Researcher: The target is a T9SS type A sorting domain-containing protein from Phaeodactylibacter sp., possibly just one domain of it: RHLTVAWAGAVPTGTGHFTLSNMQGQAVWSVTKPSAPEVPLQLPELLPGVYALRVEVEGQIWVERVVIK

The starting binder is an antibody Fv: VH: QVQLLESGAVLARPGTSVKISCKASGFTSKYRIIHWVKQRPGQGLEWIGGNDQVFEIAMYDPKFQGRVTITADTSTSTVFMELSSLRSEDTAVYYCAREQFMGLGYWGQGTLVTVSS VL: DIQMTQSPSSLSASVGDRVTITCKASQDISNYLSWYQQKPEKAPKSLIYYADKLADGVPSRFSGSGSGTDYTLTISSLQPEDFATYYCLQYLQPPRTFGGGTKVEIK

Computed backbone of the complex, before any changes:
């Protein structure tokens, strides 16, 4: 399964840390990737459900809801 | 100059509530995940909870569930922890910590809460 | 809850010694483990995250290792400023749980 993170505004310049957690707050996957206007993420096989994606770059954190079907 | 500044020491009576603050400065991020950690005198560290900005509620250790509430005021870059129904065992230093790489990267100086019988 | 068993609870060491502190998790925590240093009456300071990654500004004499349930903090050559209490923390899942701490004292 693939997910792409795209920046609506200015693209951060630092290394990005990406972490996926389930609804119980358990971390299920992490990766480090360079910043880019679009960052493709190759997710592991996950149970269907709602997940939180944390993205941390240069001390800034974004959190997005991800639904796996 | 990244800093987490906590509110001053509190003396409280059993059965009352306390609300302590953690003001973040020097961070460029508009999102802050703040955790709270308890340390009783001479004891180790104990995680209380942290805010969860995706699932709409903070997550708490079950030992504190129902007595602790973590809230935020983004306009002042301040996170609050309110602990109710205070007991003598709540006498402790309470640290706030900002999440970094999922761990606890930056720490406040601690707030001493004393619950007098 | 994931229990973290930290050992030893205390140790005595001299400047220049190699110090090893261990944490054992009650289940696989997949490297979601951090290490902290705390000096008396001070806030903890982050040393290691994700089992083996050095936090910014931490001297290279500190290193982390391990996987699964068994994790180790190593100080390769103890310095006077390293006498402190050290804690591990698992953050794989809530509740996040600390080890009981290891006090490193002057011999």

Where do they meet?

Modeller: Mostly on the target's strands, including H17, T19, S30, V50 to R54, E56, I61 and V63, and on its M23 to A27 loop. Target residues have no prefix, while H: and L: mark the antibody's heavy and light chains, each numbered sequentially. All structures and outcomes here come from computation, not measurement. Each variant is compared with the template, the best design so far.

Researcher: Is H:F55M, in CDR-H2, worth pursuing for binding?

Modeller: Not for binding; it is predicted to be about unchanged. The phenylalanine lies against M23, V50, Y51 and A52. Methionine keeps M23 and A52 and adds R65, including a backbone hydrogen bond. A flexible hydrophobic chain seems an adequate stand-in, but the template stays.

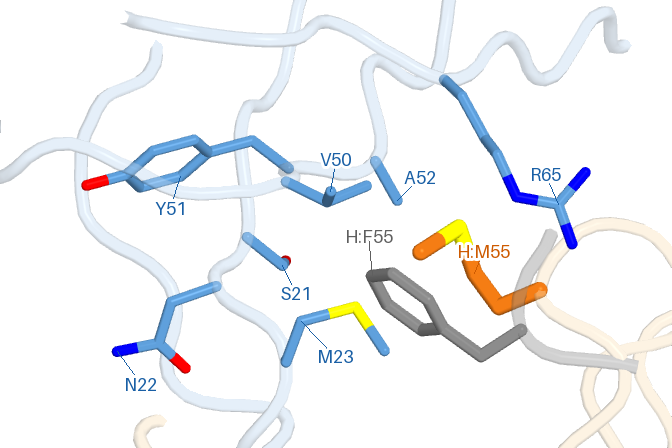
H:F55M near M23, V50, A52 and R65, with the old side chain gray, the new one orange and target residues blue. In every panel, a dashed line is a polar contact in that particular model; the text follows the consensus of the predictions, so the two can differ.

Researcher: Say whether H:F101S, in CDR-H3, raises binding.

Modeller: It doesn't; it lowers predicted binding. The phenylalanine rests on H17 and E56, and its backbone hydrogen-bonds to E56. Serine offers much less surface, but this variant has no reliable placement, so its contacts are unknown.

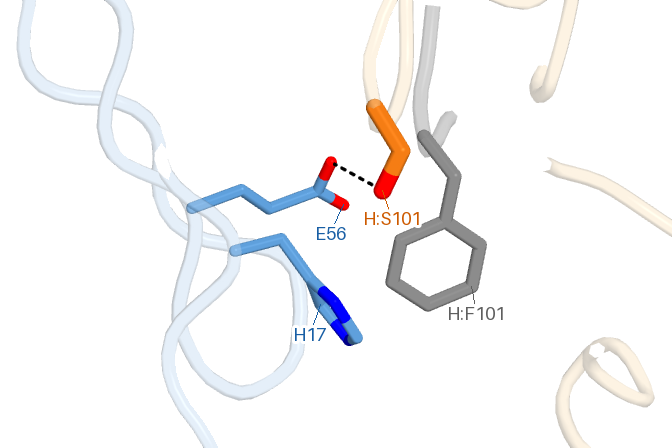
H:F101S beside H17 and E56.

Researcher: Consider H:I33F/H:Q100R. Does it raise, lower, or preserve binding?

Modeller: Raises it greatly in the prediction, and this becomes the template. In CDR-H1, isoleucine only grazes R54 and V63, whereas phenylalanine settles onto the hydrophobic I61 and V63. In CDR-H3, glutamine hardly reaches E56, whereas arginine forms a salt bridge with it. Both plausibly help, though their shares can't be separated here.

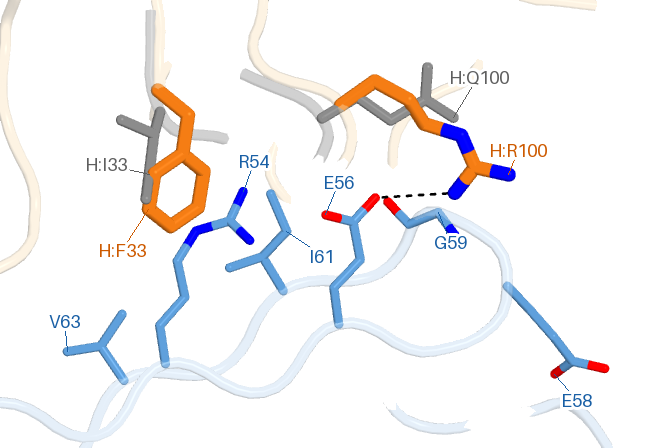
H:I33F/H:Q100R with R54, E56, I61 and V63.

Researcher: Is H:R32L/L:L92K harmful or helpful to the complex?

Modeller: Helpful, as modelled, so both substitutions join the template. H:R32 only brushes V63, and leucine there has no lasting contact. In CDR-L3, lysine gives up leucine's packing on Q26 and A27, keeps the backbone pairing with A27, and adds a hydrogen bond to that backbone. H:S29, H:Y31 and H:E99 also gain packing, while H:F55 loses N22 and H:R98 loses G59. Either substitution could be responsible.

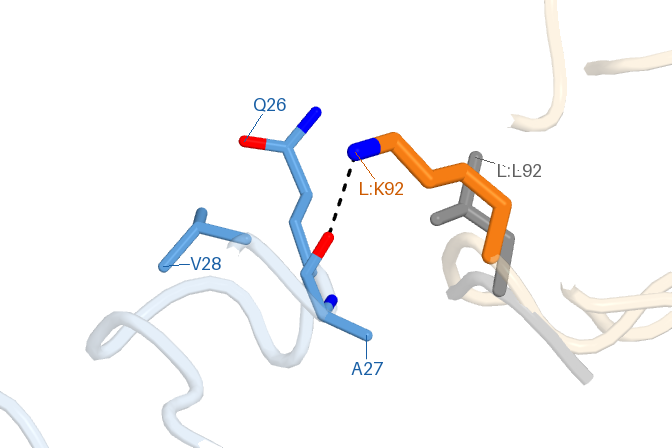
L:L92K next to Q26, A27 and V28.

Researcher: Is H:V54R/H:F55D worth synthesizing if my goal is tighter binding?

Modeller: No, it is predicted to bind far worse. In the template, H:V54 covers A52 and V63, and H:F55 covers M23 and V50 to A52. The variant has no trustworthy pose, but putting charges on this largely nonpolar patch is likely costly.

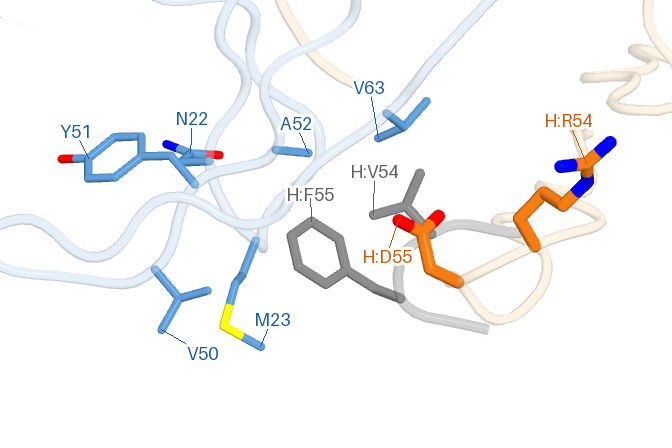
H:V54R/H:F55D laid onto the template's pose, near M23, V50, A52 and V63.

Researcher: Tell me whether H:M102A, in CDR-H3, gains or loses affinity.

Modeller: It loses a great deal of predicted affinity. Methionine lies against T19 and R54, while alanine only skims R54 and E56. This position apparently needs a side chain long enough to fill that space.

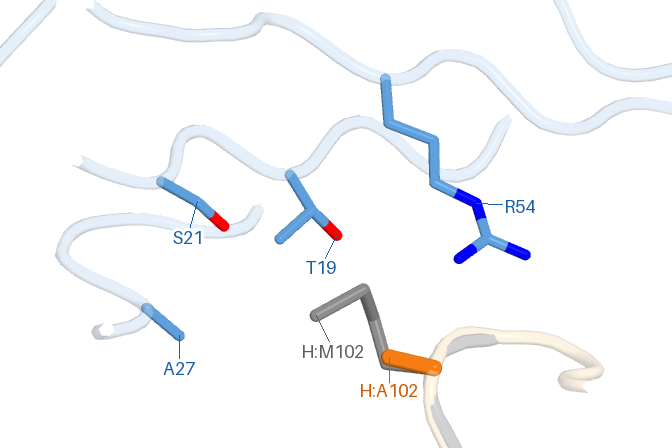
H:M102A with T19, S21 and R54.

Researcher: Is H:M102G/L:K92L worth pursuing for binding?

Modeller: No, its computed binding is far worse. Glycine loses the packing on T19 and R54. Leucine keeps the backbone pairing with A27 but drops lysine's extra hydrogen bond, and L:Y50 comes off S30. Given the alanine result, removing the methionine could be enough to explain this.

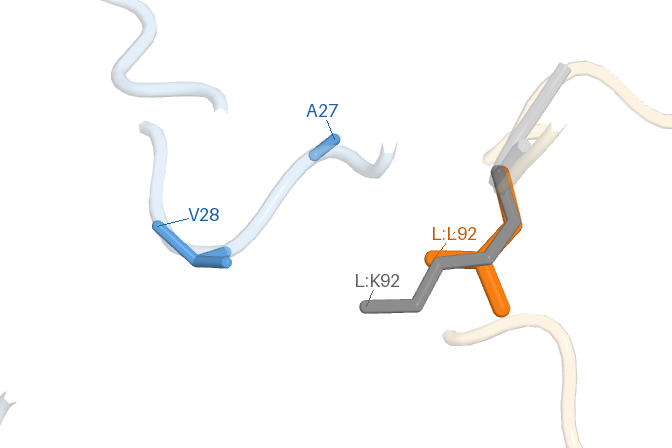
L:K92L beside A27 and V28.

Researcher: Say whether H:S29D/L:Y32R raises binding.

Modeller: It doesn't; predicted binding falls sharply. In CDR-H1, aspartate still touches I61 but loses serine's hydrogen bond to its backbone. In CDR-L1, tyrosine lies on A27 and S30 and hydrogen-bonds to S30 and the W29 and S30 backbone. Arginine retains only the A27 packing and a bond to S30. This variant alone can't assign the blame.

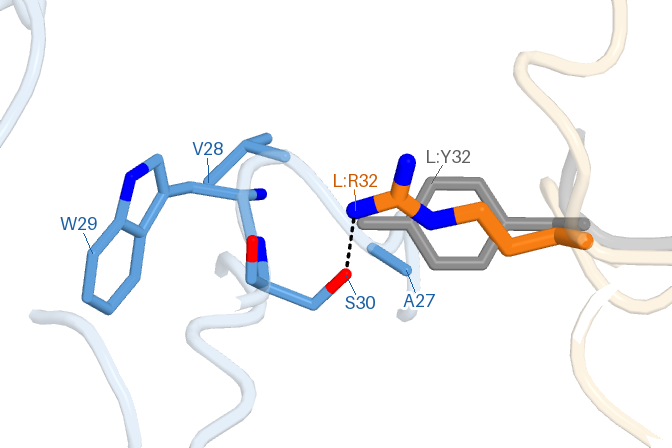
L:Y32R along A27, V28, W29 and S30.

Researcher: Consider H:T28N, in CDR-H1. Does it raise, lower, or preserve binding?

Modeller: Preserves it, in the prediction. Both residues touch Q60 and hydrogen-bond to it, asparagine through its backbone. Either small polar residue seems to serve, and threonine stays.

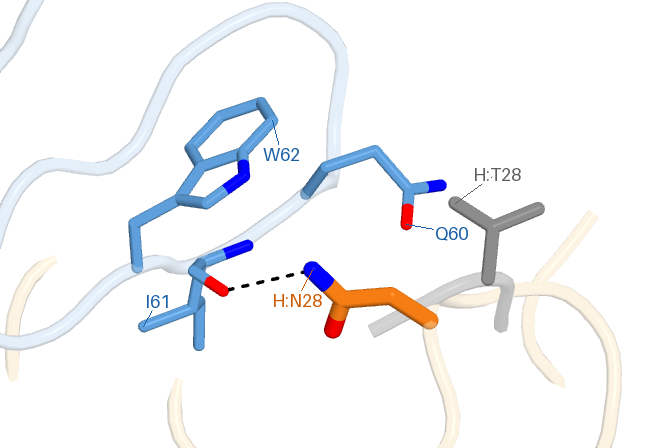
H:T28N near Q60, I61 and W62.

Researcher: Is H:S29D/L:Y32F harmful or helpful to the complex?

Modeller: Neither; it is modelled as roughly neutral and isn't adopted. This time aspartate keeps the hydrogen bond to I61. Phenylalanine loses tyrosine's hydrogen bonds but lies across A27, W29 and S30. Since H:S29D is common to both variants, the earlier drop points to L:Y32R, and the ring appears to matter more than its hydroxyl.

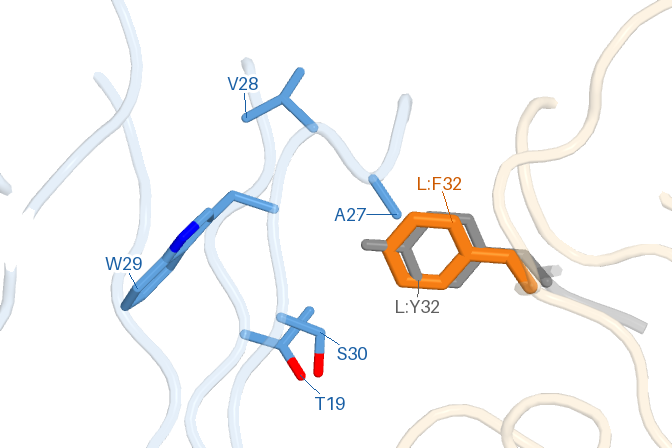
L:Y32F with A27, W29 and S30.

Researcher: Is L:K53N, in CDR-L2, worth synthesizing for tighter binding?

Modeller: Probably not; predicted binding looks unchanged. Neither lysine nor asparagine holds a contact with the target, so the template keeps lysine.

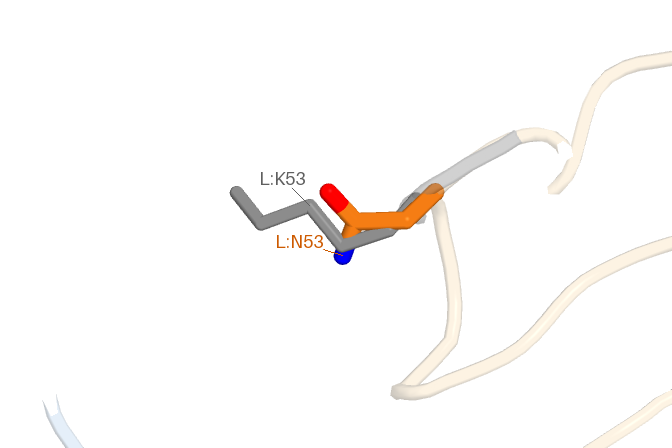
L:K53N, with no target residue close enough to draw.

Researcher: Tell me whether H:M102L/L:K92L gains or loses affinity.

Modeller: It loses predicted affinity, though less than the glycine version. Leucine at H:102 still meets T19 and R54, which probably softens the loss. At L:92, leucine touches Q26 but lacks the extra bond to A27, and L:Y50 again leaves S30. The cost could lie in leucine's branched shape, the missing lysine, or both.

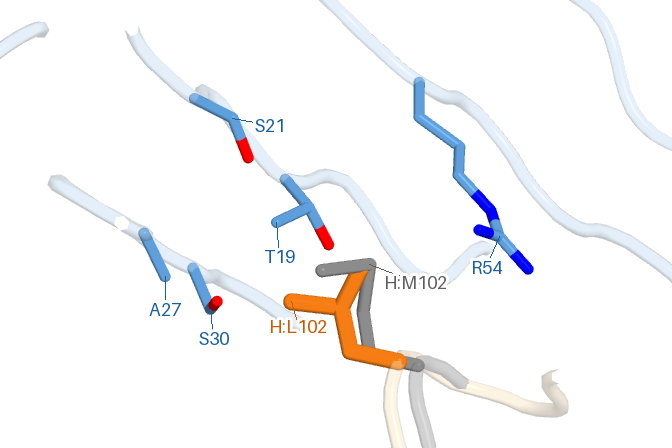
H:M102L beside T19, S21 and R54.

Researcher: Is H:M59T, in CDR-H2, worth pursuing for binding?

Modeller: Not for binding; the computed result is about the same. Methionine only brushes M23, Q24 and G25 in this template, so little seems lost when threonine falls short of them. Methionine stays.

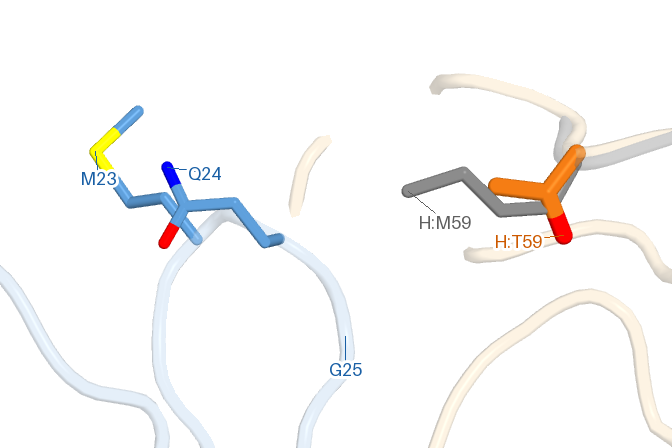
H:M59T near M23, Q24 and G25.

Researcher: Say whether H:Y31R, in CDR-H1, raises binding.

Modeller: It does in the prediction, and it enters the template. Tyrosine sits against I61 and V63, while arginine merely grazes V63. H:S29 also loses packing on I61, and H:E99 on R54. The contacts don't explain this gain.

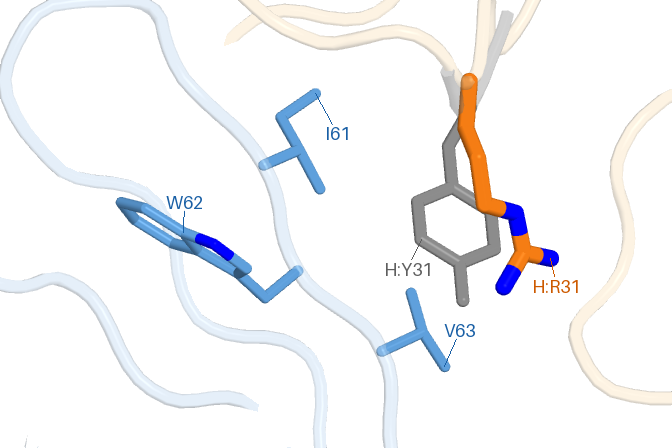
H:Y31R with I61, W62 and V63.

Researcher: Consider L:Y32I. Does it raise, lower, or preserve binding?

Modeller: Lowers predicted binding severely. Tyrosine covers A27 and S30 and hydrogen-bonds to S30, whereas isoleucine scarcely reaches A27. A new contact between L:Y50 and H17 doesn't compensate. Alongside the phenylalanine and arginine variants, this suggests a need for a flat aromatic ring, beyond simple hydrophobicity.

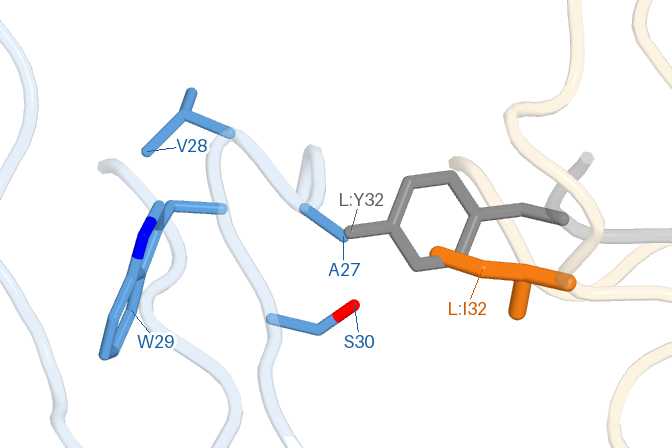
L:Y32I along A27, W29 and S30.

Researcher: Is H:R100G harmful or helpful to the complex?

Modeller: Harmful, as modelled. The salt bridge to E56 disappears, H:F101 loses its packing on E56, and H:M102 comes away from T19 and R54. New backbone bonds from CDR-H1 to Q60 don't make up for it. Arginine probably both pairs with the acid and helps seat CDR-H3, which flexible glycine may unsettle.

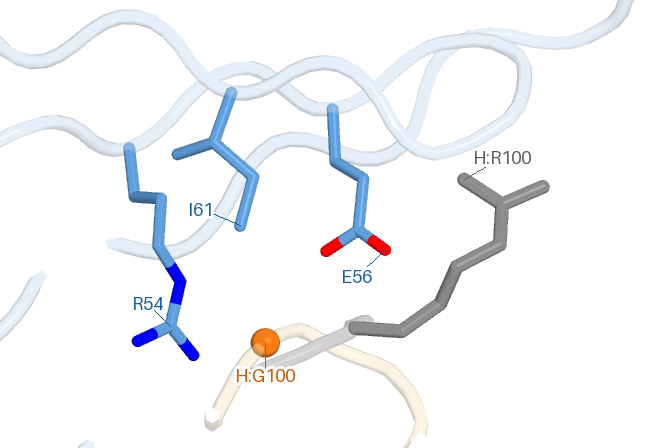
H:R100G near R54, E56 and I61, with the old binder laid onto the new pose.

Researcher: Is H:F55S/L:Y50F worth synthesizing for tighter binding?

Modeller: No, it is expected to bind far worse. H:F55 now covers M23, V50 and R65, while serine only grazes R65. In CDR-L2, L:Y50F removes a faint contact with S30. H:V54 also leaves V63, and L:Y32 loses its bond to the S30 backbone. Uncovering the hydrophobic patch is the likelier cause, though neither substitution is isolated.

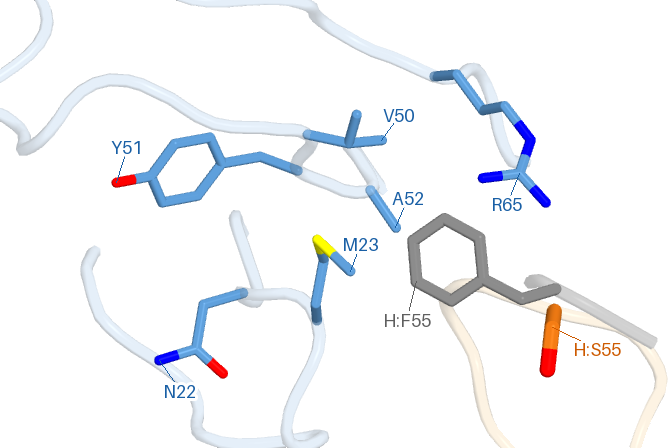
H:F55S with M23, V50, A52 and R65.

Researcher: Tell me whether H:R98L/H:F101S, both in CDR-H3, gains or loses affinity.

Modeller: It loses predicted affinity. Arginine and leucine at H:98 both make only glancing contact around I61. Serine trades phenylalanine's hold on E56 for contacts with H17, T19 and R54, including hydrogen bonds. Meanwhile H:F33 leaves I61 and V63, and the H:E99 salt bridge to R54 breaks. The new bonds apparently can't repay those losses, consistent with H:F101S faring worse alone.

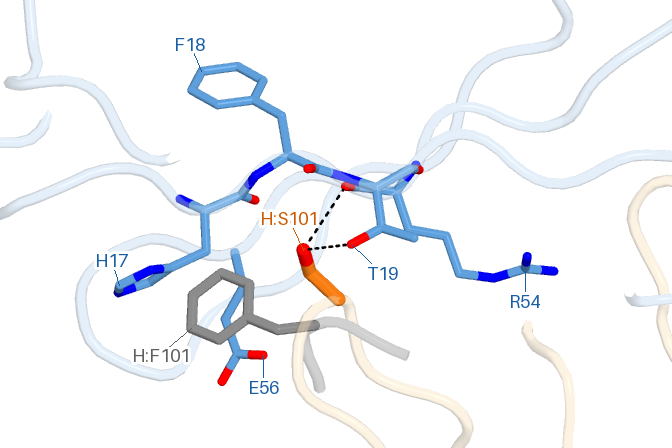
H:F101S near H17, T19, R54 and E56, with the old binder laid onto the new pose.

Researcher: Which design comes out best overall?

Modeller: The one carrying H:Y31R/H:R32L/H:I33F/H:Q100R/L:L92K. It is predicted to bind far better than the start, with a confidently modelled interface: VH: QVQLLESGAVLARPGTSVKISCKASGFTSKRLFIHWVKQRPGQGLEWIGGNDQVFEIAMYDPKFQGRVTITADTSTSTVFMELSSLRSEDTAVYYCARERFMGLGYWGQGTLVTVSS VL: DIQMTQSPSSLSASVGDRVTITCKASQDISNYLSWYQQKPEKAPKSLIYYADKLADGVPSRFSGSGSGTDYTLTISSLQPEDFATYYCLQYKQPPRTFGGGTKVEIK

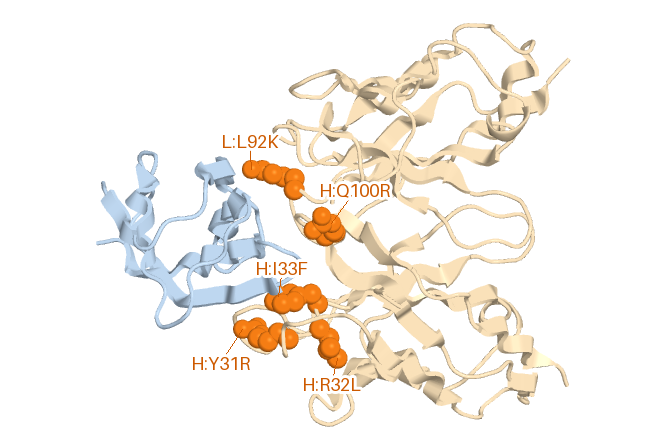
The final complex, with the target pale blue, the binder pale orange and side chains that differ from the start as orange spheres.

Researcher: What does this target want from a binder?

Modeller: The predictions favor hydrophobic cover on its strands: H:F33 on I61 and V63, H:V54 on A52 and V63, and phenylalanine or methionine at H:55 by M23. In CDR-H3, they favor complementary charges, H:E99 against R54 and H:R100 against E56, followed by H:F101 on H17 and E56 and a long nonpolar H:M102 on T19 and R54.

On the light chain, they favor an aromatic ring at L:32 over A27 and S30, and backbone pairing between L:92 and A27. Lysine is the apparent preference at L:92, though it is never changed alone. Arginine is favored over tyrosine at H:31 for reasons that remain unclear, while H:28, H:29, H:59 and L:53 appear to tolerate the substitutions tried.

The predictions argue against charging the H:54 and H:55 pair, putting very small residues at H:55 or H:100 to H:102, and removing the ring at L:32.